Changing an antibody Fv against a chorismate mutase domain-containing protein

The target is a chorismate mutase domain-containing protein from Methanomicrobiales: MSITEIREEIARVDMEILELIRKRQSLAGMMAQEKIRAGRPPVDPDQRDQVIARAVDVAVEAGIDPSGIKEIFSRLVLMSEQKQRGCMGDGNLP

The starting Fv, with its heavy and light chains each numbered sequentially: VH: QVQLVQSGAEVKKPGSSVKVSCKASGYTFKYSGMHWVRQAPGQGLEWMGVIDINDGETDYNQRFKGRVTITADESTSTAYMELSSLRSEDTAVYYCARDYMGLNIMDYWGQGTLVTVSS VL: DIVMTQTPLSLSVTPGQPASISCRSSRSLLSKFGDLLLHWYLQKPGQSPQLLIYKASNRFIGVPDRFSGSGSGTDFTLKISRVEAEDVGVYYCSQDLDGLITFGQGTKLEIK

Predicted complex (target, then binder):
Amino acid sequence: MSITEIREEIARVDMEILELIRKRQSLAGMMAQEKIRAGRPPVDPDQRDQVIARAVDVAVEAGIDPSGIKEIFSRLVLMSEQKQRGCMGDGNLP
Amino acid sequence: QVQLVQSGAEVKKPGSSVKVSCKASGYTFKYSGMHWVRQAPGQGLEWMGVIDINDGETDYNQRFKGRVTITADESTSTAYMELSSLRSEDTAVYYCARDYMGLNIMDYWGQGTLVTVSS
Amino acid sequence: DIVMTQTPLSLSVTPGQPASISCRSSRSLLSKFGDLLLHWYLQKPGQSPQLLIYKASNRFIGVPDRFSGSGSGTDFTLKISRVEAEDVGVYYCSQDLDGLITFGQGTKLEIK
Repeated sequence: MSITEIREEIARVDMEILELIRKRQSLAGMMAQEKIRAGRPPVDPDQRDQVIARAVDVAVEAGIDPSGIKEIFSRLVLMSEQKQRGCMGDGNLP
Repeated sequence: QVQLVQSGAEVKKPGSSVKVSCKASGYTFKYSGMHWVRQAPGQGLEWMGVIDINDGETDYNQRFKGRVTITADESTSTAYMELSSLRSEDTAVYYCARDYMGLNIMDYWGQGTLVTVSS
Repeated sequence: DIVMTQTPLSLSVTPGQPASISCRSSRSLLSKFGDLLLHWYLQKPGQSPQLLIYKASNRFIGVPDRFSGSGSGTDFTLKISRVEAEDVGVYYCSQDLDGLITFGQGTKLEIK
């Protein structure tokens, strides 16, 4: 495969990643609605730790750099927490 | 590497109990659930139940509810399945299997433990 | 209970030829989030089961590209584009729609 063909395939993969992130953020909005009904805060530290640890474990098993995956999932969790804060009120509130 | 190592084969009498262990290594034990599945000789797979190790919550196949108890010990990274009131039809290979990402998908399986219930 | 029915129950394939295994559920396996909650396992002779495909079409890590899954609601297919000797064993589909996991009865694949 040429460099051009490989770059095109990476671009298609990048589009899939962005769509999954959009879906993940939509689910965070749905979660915020449930947390409002239940009177729960937007941040759940134990759930955050579980999400990140699972992703890192899978990265190791797949031969992907686990520190890179930890950074990516930490950012995704931060984005979903920020989405939930916005849905549940002022973004400065827990 | 992910490894699930189960306790050895057992021969039991009807009416007794068996407790099979499953020692996990190579991942964060606390954050992945553990399933138990059995396979009678020449038969297919039958799901028995699962434990969420982080909170200790269990779900059991209703066929086994009342006879199956699934537990875990975080300090030893070991899950356990106990089946009581054994019958000859409980003769099977019993597997532990790790829950993939909390999705009720079994990605890594133990080697299996043969439990024989004498008639 | 959700009943999983596999066809065929036994399959003999010449090496290098394709194989196709069907799994039908008694209820739709489409979740409210749009996921198809159907998974495929292979049990090679004398071994524990191993995960091949999850959520109908996602290959688990290390599973060769010759394996693919597809399907909708109640009808699902596992395909092997070119069967190899290492592919022999019993293939099981499973579902987890209501948290209660059930398996199909298995499809034995042999090389002829």

All structures and outcomes here are computed rather than measured, with each effect judged by comparing predicted interfaces.

Round 1. After tyrosine goes in place of heavy Asn54 and threonine in place of light Asp35, the binder is predicted to hold the target far more loosely than the starting design, which remains our reference. Heavy Asn54, in CDR-H2, hydrogen bonds to target Asp46, while light Asp35, in CDR-L1, has no stable partner on the target. The variant cannot be placed reliably. A bulky ring may be unable to reproduce the short amide's bond, but either change could be responsible.

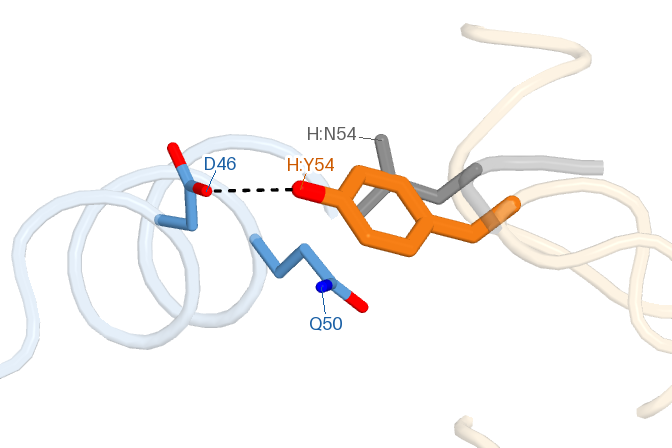
Tyrosine in place of heavy Asn54, with the old side chain gray, the new one orange, and target Asp46 and Gln50 blue. In every panel, a dashed line is a polar contact in that particular model; the text goes by what most predictions agree on, which may be fewer bonds.

Round 2. With glutamate in place of heavy Asn54 and lysine in place of light Ile61, the modelled binder engages the target far worse than the reference does. No dependable binding position emerges, so we reason from the old contacts. Glutamate would bring a negative charge up to target Asp46, and lysine would put a charge where light Ile61, in CDR-L2, rests against the nonpolar target Ala62.

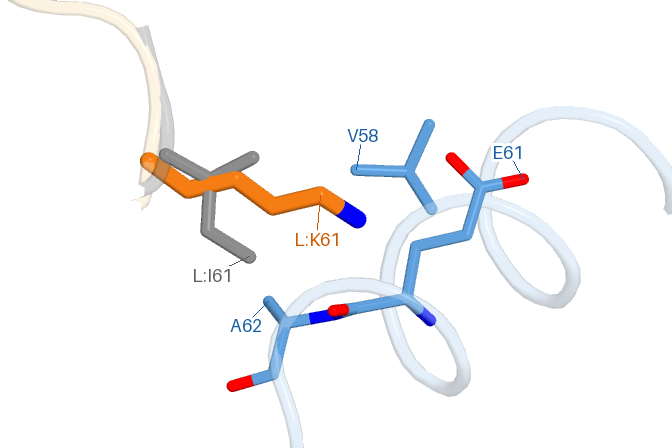
Lysine in place of light Ile61, overlaid on the earlier pose beside target Val58, Glu61 and Ala62.

Round 3. As for glutamine in place of heavy Gly102 and glutamate in place of light Phe33, predicted binding ends up far worse. In the reference, light Phe33 lies against target Leu27 and Met30, a hydrophobic patch that would offer a carboxylate little in return for shedding its water. Heavy Gly102, in CDR-H3, only grazes target Arg54, though a side chain here could alter the loop's shape. The variant's own contacts are too uncertain to read.

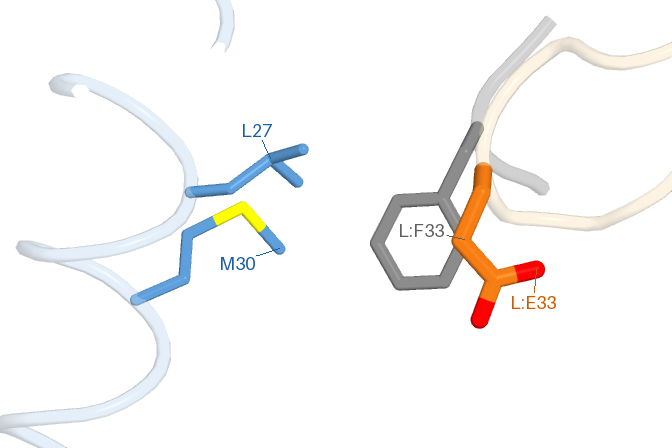
Glutamate in place of light Phe33, overlaid on the earlier pose beside target Leu27 and Met30.

Round 4. With leucine in place of heavy Tyr31 and phenylalanine in place of heavy Tyr100, the binder is predicted to underperform the reference by a wide margin. Heavy Tyr31, in CDR-H1, spreads across target Asp49, Gln50 and Ala53 and makes a backbone hydrogen bond with target Arg54, whereas heavy Tyr100 merely brushes target Val58. Losing the broad ring at heavy position 31 seems the likelier cause, although the changes come together and yield no trustworthy complex.

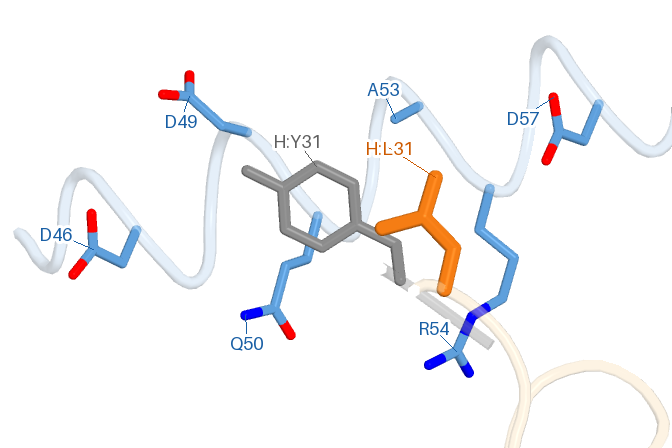
Leucine in place of heavy Tyr31, near target Asp49, Gln50, Ala53 and Arg54.

Round 5. The binder with asparagine in place of heavy Tyr31 and tyrosine in place of heavy Asn54 is a far weaker predicted hit than the reference. These changes swap a ring and an amide between loops, and the Fv no longer finds a clear position. Asparagine is probably too small to cover target Asp49, Gln50 and Ala53, while tyrosine may fit poorly beside target Asp46.

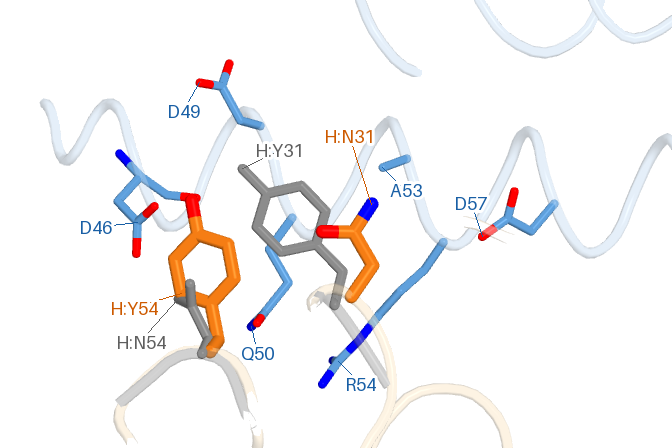
Asparagine in place of heavy Tyr31 and tyrosine in place of heavy Asn54, overlaid on the earlier pose near target Asp46, Asp49, Gln50 and Ala53.

Round 6. After valine goes in place of heavy Tyr108 and tyrosine in place of light Phe33, the computed hold on the target is far looser than the reference's. Heavy Tyr108, at the end of CDR-H3, has only a glancing contact with target Glu61. The added hydroxyl at light position 33 may be unwelcome against target Leu27 and Met30, or the branched valine may disturb the base of CDR-H3. The variant's placement is unreliable, and we cannot separate these possibilities.

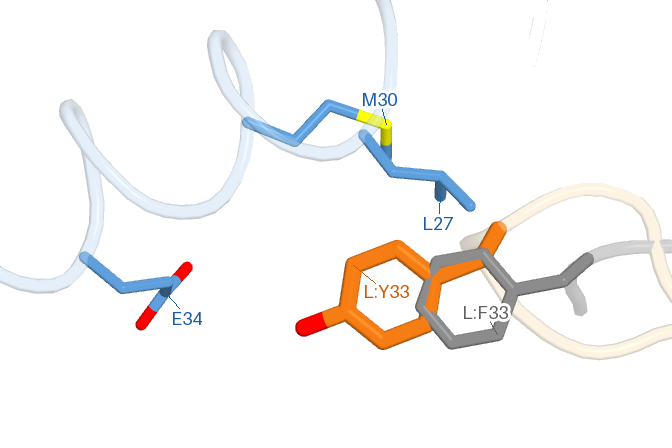
Tyrosine in place of light Phe33, near target Leu27, Met30 and Glu34.

Round 7. With aspartate in place of heavy Gly102 and lysine in place of light Ile61, predicted engagement of the target is far worse than the reference's. Aspartate might seem a natural partner for nearby target Arg54, but no credible complex appears to support that pairing. As in round 2, lysine replaces the hydrophobic side chain that meets target Ala62. The repetition casts suspicion on this change, though neither round tests it alone.

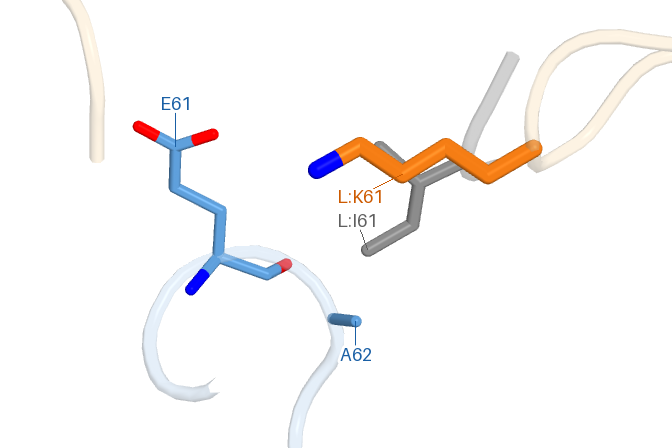
Lysine in place of light Ile61, near target Glu61 and Ala62.

Round 8. As for leucine in place of heavy Tyr27 and asparagine in place of heavy Arg98, the Fv is expected to bind far worse. In the reference, heavy Tyr27 of CDR-H1 leans on target Asp57, and heavy Arg98 of CDR-H3 forms a salt bridge with target Glu61. A short, neutral asparagine cannot supply that bridge. This plausibly contributes to the lack of a settled pose, as may the loss of the ring.

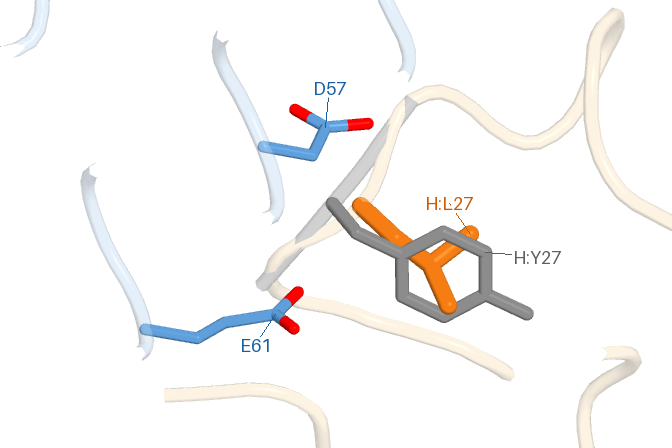
Leucine in place of heavy Tyr27, overlaid on the earlier pose beside target Asp57 and Glu61.

Round 9. With lysine in place of heavy Tyr108, the binder is predicted to outperform the reference. This single change is carried forward into a new reference. The tyrosine's faint contact with target Glu61 disappears and lysine forms no lasting contact, so direct interactions do not explain the gain. One reasonable inference is that a positive charge complements this acidic stretch of target helix from a distance.

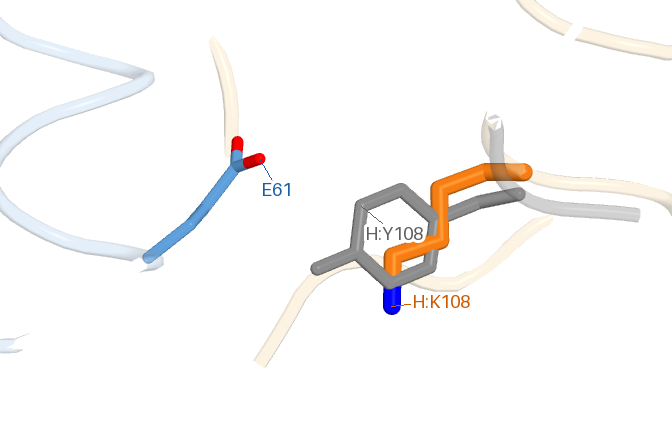
Lysine in place of heavy Tyr108, near target Glu61.

Round 10. The binder with tyrosine in place of light Leu97 is, by prediction, a comparable hit to the reference. Neither side chain at this CDR-L3 position touches the target consistently, which may be why the larger ring is tolerated. Elsewhere, heavy Thr28 loses its packing against target Ala53 without an evident net cost. The reference keeps its leucine.

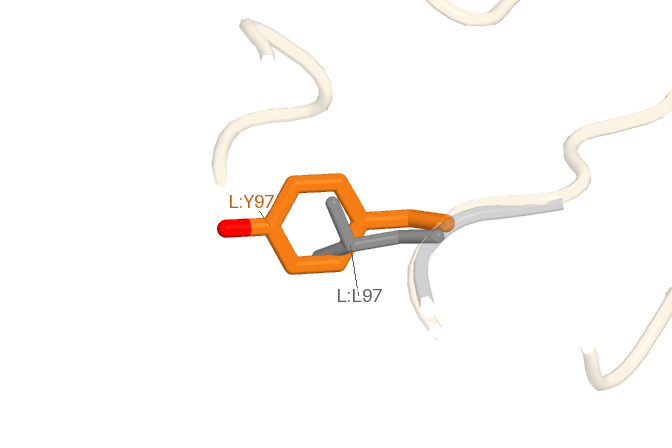
Tyrosine in place of light Leu97, with no target residue close enough to draw.

Round 11. After leucine goes in place of heavy Met106 and tyrosine in place of heavy Lys108, the binder is modelled as holding the target more loosely than the reference does. Heavy position 106, in CDR-H3, has no regular target contact with either side chain. The restored tyrosine skims target Glu61 again, and light Phe33 gains a backbone hydrogen bond with target Lys23. These additions apparently fail to offset the loss of lysine, and neither change is kept.

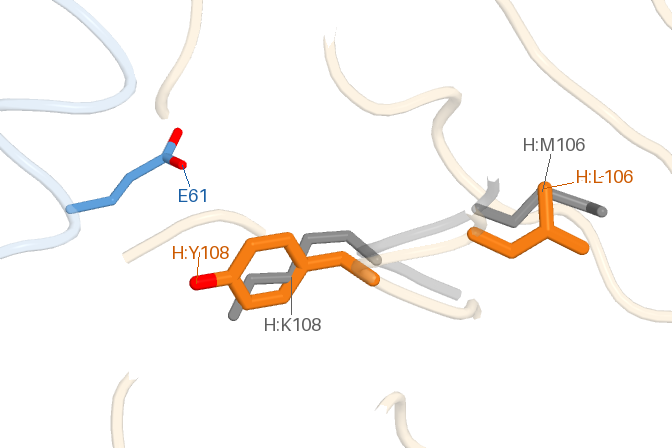
Tyrosine in place of heavy Lys108 and leucine in place of heavy Met106, shown with target Glu61.

Round 12. With leucine in place of heavy Met106 and asparagine in place of light Asp35, the target is predicted to be engaged better than by the reference. Both changes join the reference. Neither position has a persistent target contact before or after, leaving the gain unexplained by contacts. Removing a negative charge may suit a largely acidic site, or leucine may adjust how CDR-H3 sits, but neither change can take the credit alone.

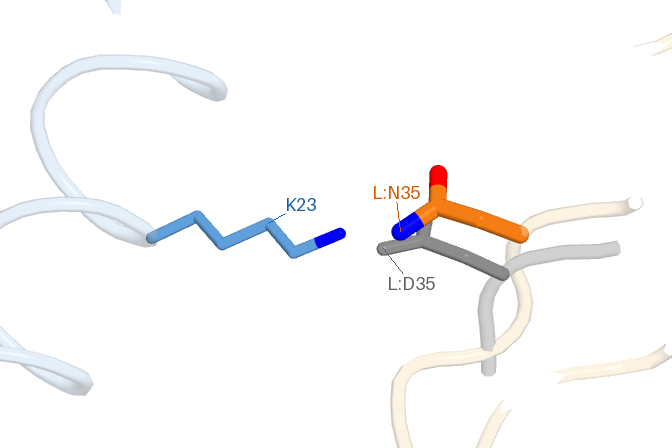
Asparagine in place of light Asp35, near target Lys23.

Round 13. As for tyrosine in place of heavy Lys108 on its own, computed binding ends up worse, so lysine stays. Tyrosine recovers its marginal contact with target Glu61, where lysine has no steady one. This reversal agrees with round 9 in a different background, and suggests that the same change accounts for at least part of the decline in round 11.

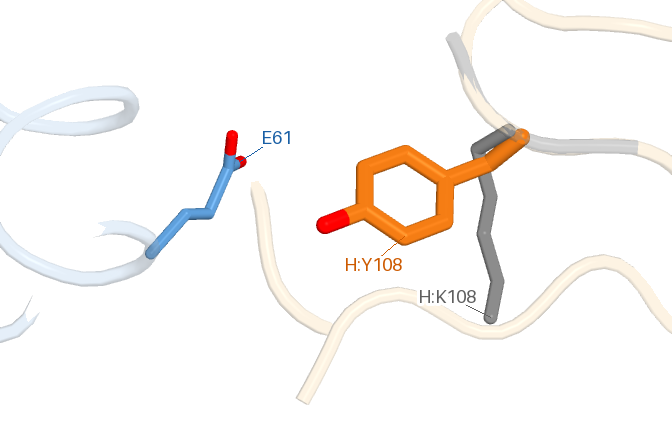
Tyrosine in place of heavy Lys108, near target Glu61.

Round 14. With lysine in place of heavy Asn104 and serine in place of heavy Asp107, the binder is expected to outperform the reference. Both CDR-H3 changes are carried forward. Heavy Asp107 holds a negative charge close to target Glu61, and serine removes that likely repulsion without forming a stable contact itself. Heavy position 104 has no fixed partner as either asparagine or lysine. Both changes make the loop more positive, a plausible benefit here, although their separate shares are unknown.

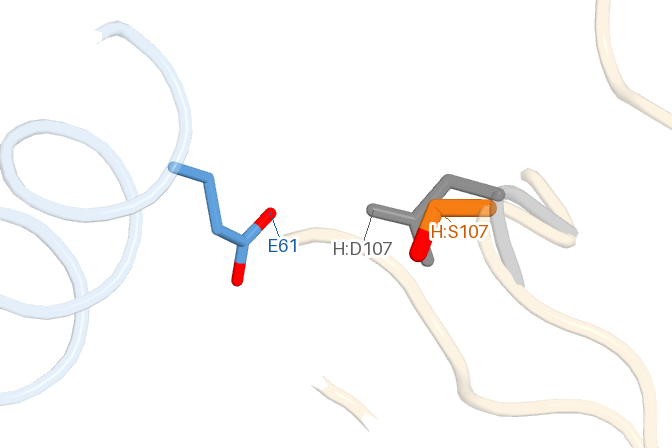
Serine in place of heavy Asp107, near target Glu61.

Round 15. The binder with valine in place of heavy Thr28 and asparagine in place of heavy Gly102 is a weaker predicted hit than the reference. Heavy Thr28, in CDR-H1, sits against target Ala53 and hydrogen bonds to target Asp57 through both side chain and backbone. Valine, similar in shape but lacking the hydroxyl, retains only the backbone bond. Heavy Asn102 now presses against target Arg54, but neighbouring heavy Met101 loses its backbone hydrogen bond with that residue. The new packing seems a poor trade for the lost bonds, and the reference stands.

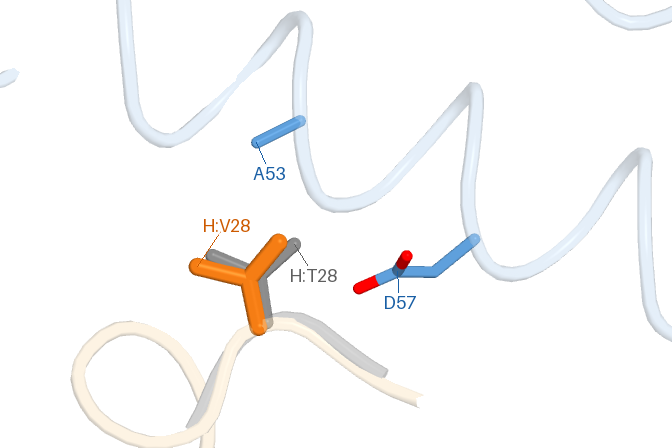
Valine in place of heavy Thr28, near target Ala53 and Asp57.

Round 16. After methionine goes in place of heavy Tyr31 and tryptophan in place of heavy Arg98, the predicted grip is far looser than the reference's, and both changes are dropped. In the reference, heavy Tyr31 now hydrogen bonds to target Asp46 in addition to its original contacts. Methionine offers neither ring nor hydroxyl, and tryptophan has no charge to pair with target Glu61. Either loss could explain why the variant has no well-defined position on the target.

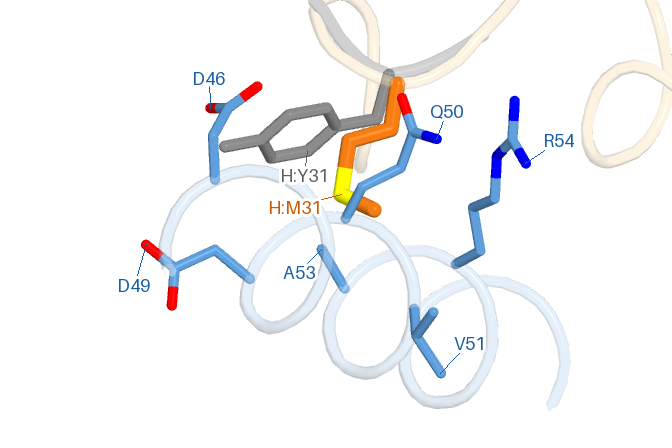
Methionine in place of heavy Tyr31, overlaid on the earlier pose near target Asp46, Asp49, Gln50, Ala53 and Arg54.

The best design overall is the reference established in round 14: VH: QVQLVQSGAEVKKPGSSVKVSCKASGYTFKYSGMHWVRQAPGQGLEWMGVIDINDGETDYNQRFKGRVTITADESTSTAYMELSSLRSEDTAVYYCARDYMGLKILSKWGQGTLVTVSS VL: DIVMTQTPLSLSVTPGQPASISCRSSRSLLSKFGNLLLHWYLQKPGQSPQLLIYKASNRFIGVPDRFSGSGSGTDFTLKISRVEAEDVGVYYCSQDLDGLITFGQGTKLEIK

It differs from the start by heavy Lys104, Leu106, Ser107 and Lys108 and light Asn35. It is predicted to bind far better than the starting Fv, with moderate confidence in the modelled interface.

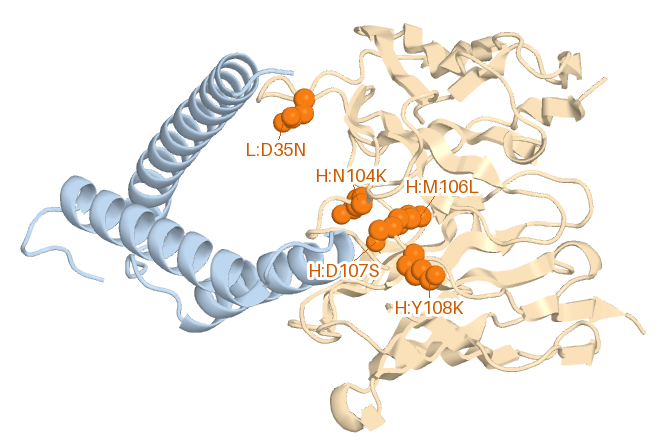
The whole final complex, with the target pale blue, the binder pale orange, and side chains that differ from the start as orange spheres.

Against this helical site, the predictions favor keeping a core of polar and aromatic contacts. That means a hydroxyl at heavy Thr28 for target Asp57, a short amide at heavy Asn54 for target Asp46, and a long, positive side chain at heavy Arg98 for target Glu61. Heavy Tyr31 supplies a broad ring over target Asp49, Gln50 and Ala53, along with hydrogen bonds to target Asp46 and Arg54.

They also favor hydrophobic side chains around that core: light Phe33 on target Leu27 and Met30, and light Ile61 on target Ala62. Heavy Val2, Tyr100 and Met101 complete the modelled interface against target Glu61, Val58 and Arg54, respectively. Variants that put charge on those light-chain contacts, replace the core residues or enlarge heavy Gly102 all fare worse, although each carries a second change that leaves individual blame uncertain.

The predicted gains come from side chains that end up with no steady target contact. Lysine over tyrosine at heavy position 108 has the clearest support, having been tested alone in both directions. More broadly, the predictions favor preserving the direct contacts, making the surrounding loops more positive, and avoiding an acidic side chain beside target Glu61.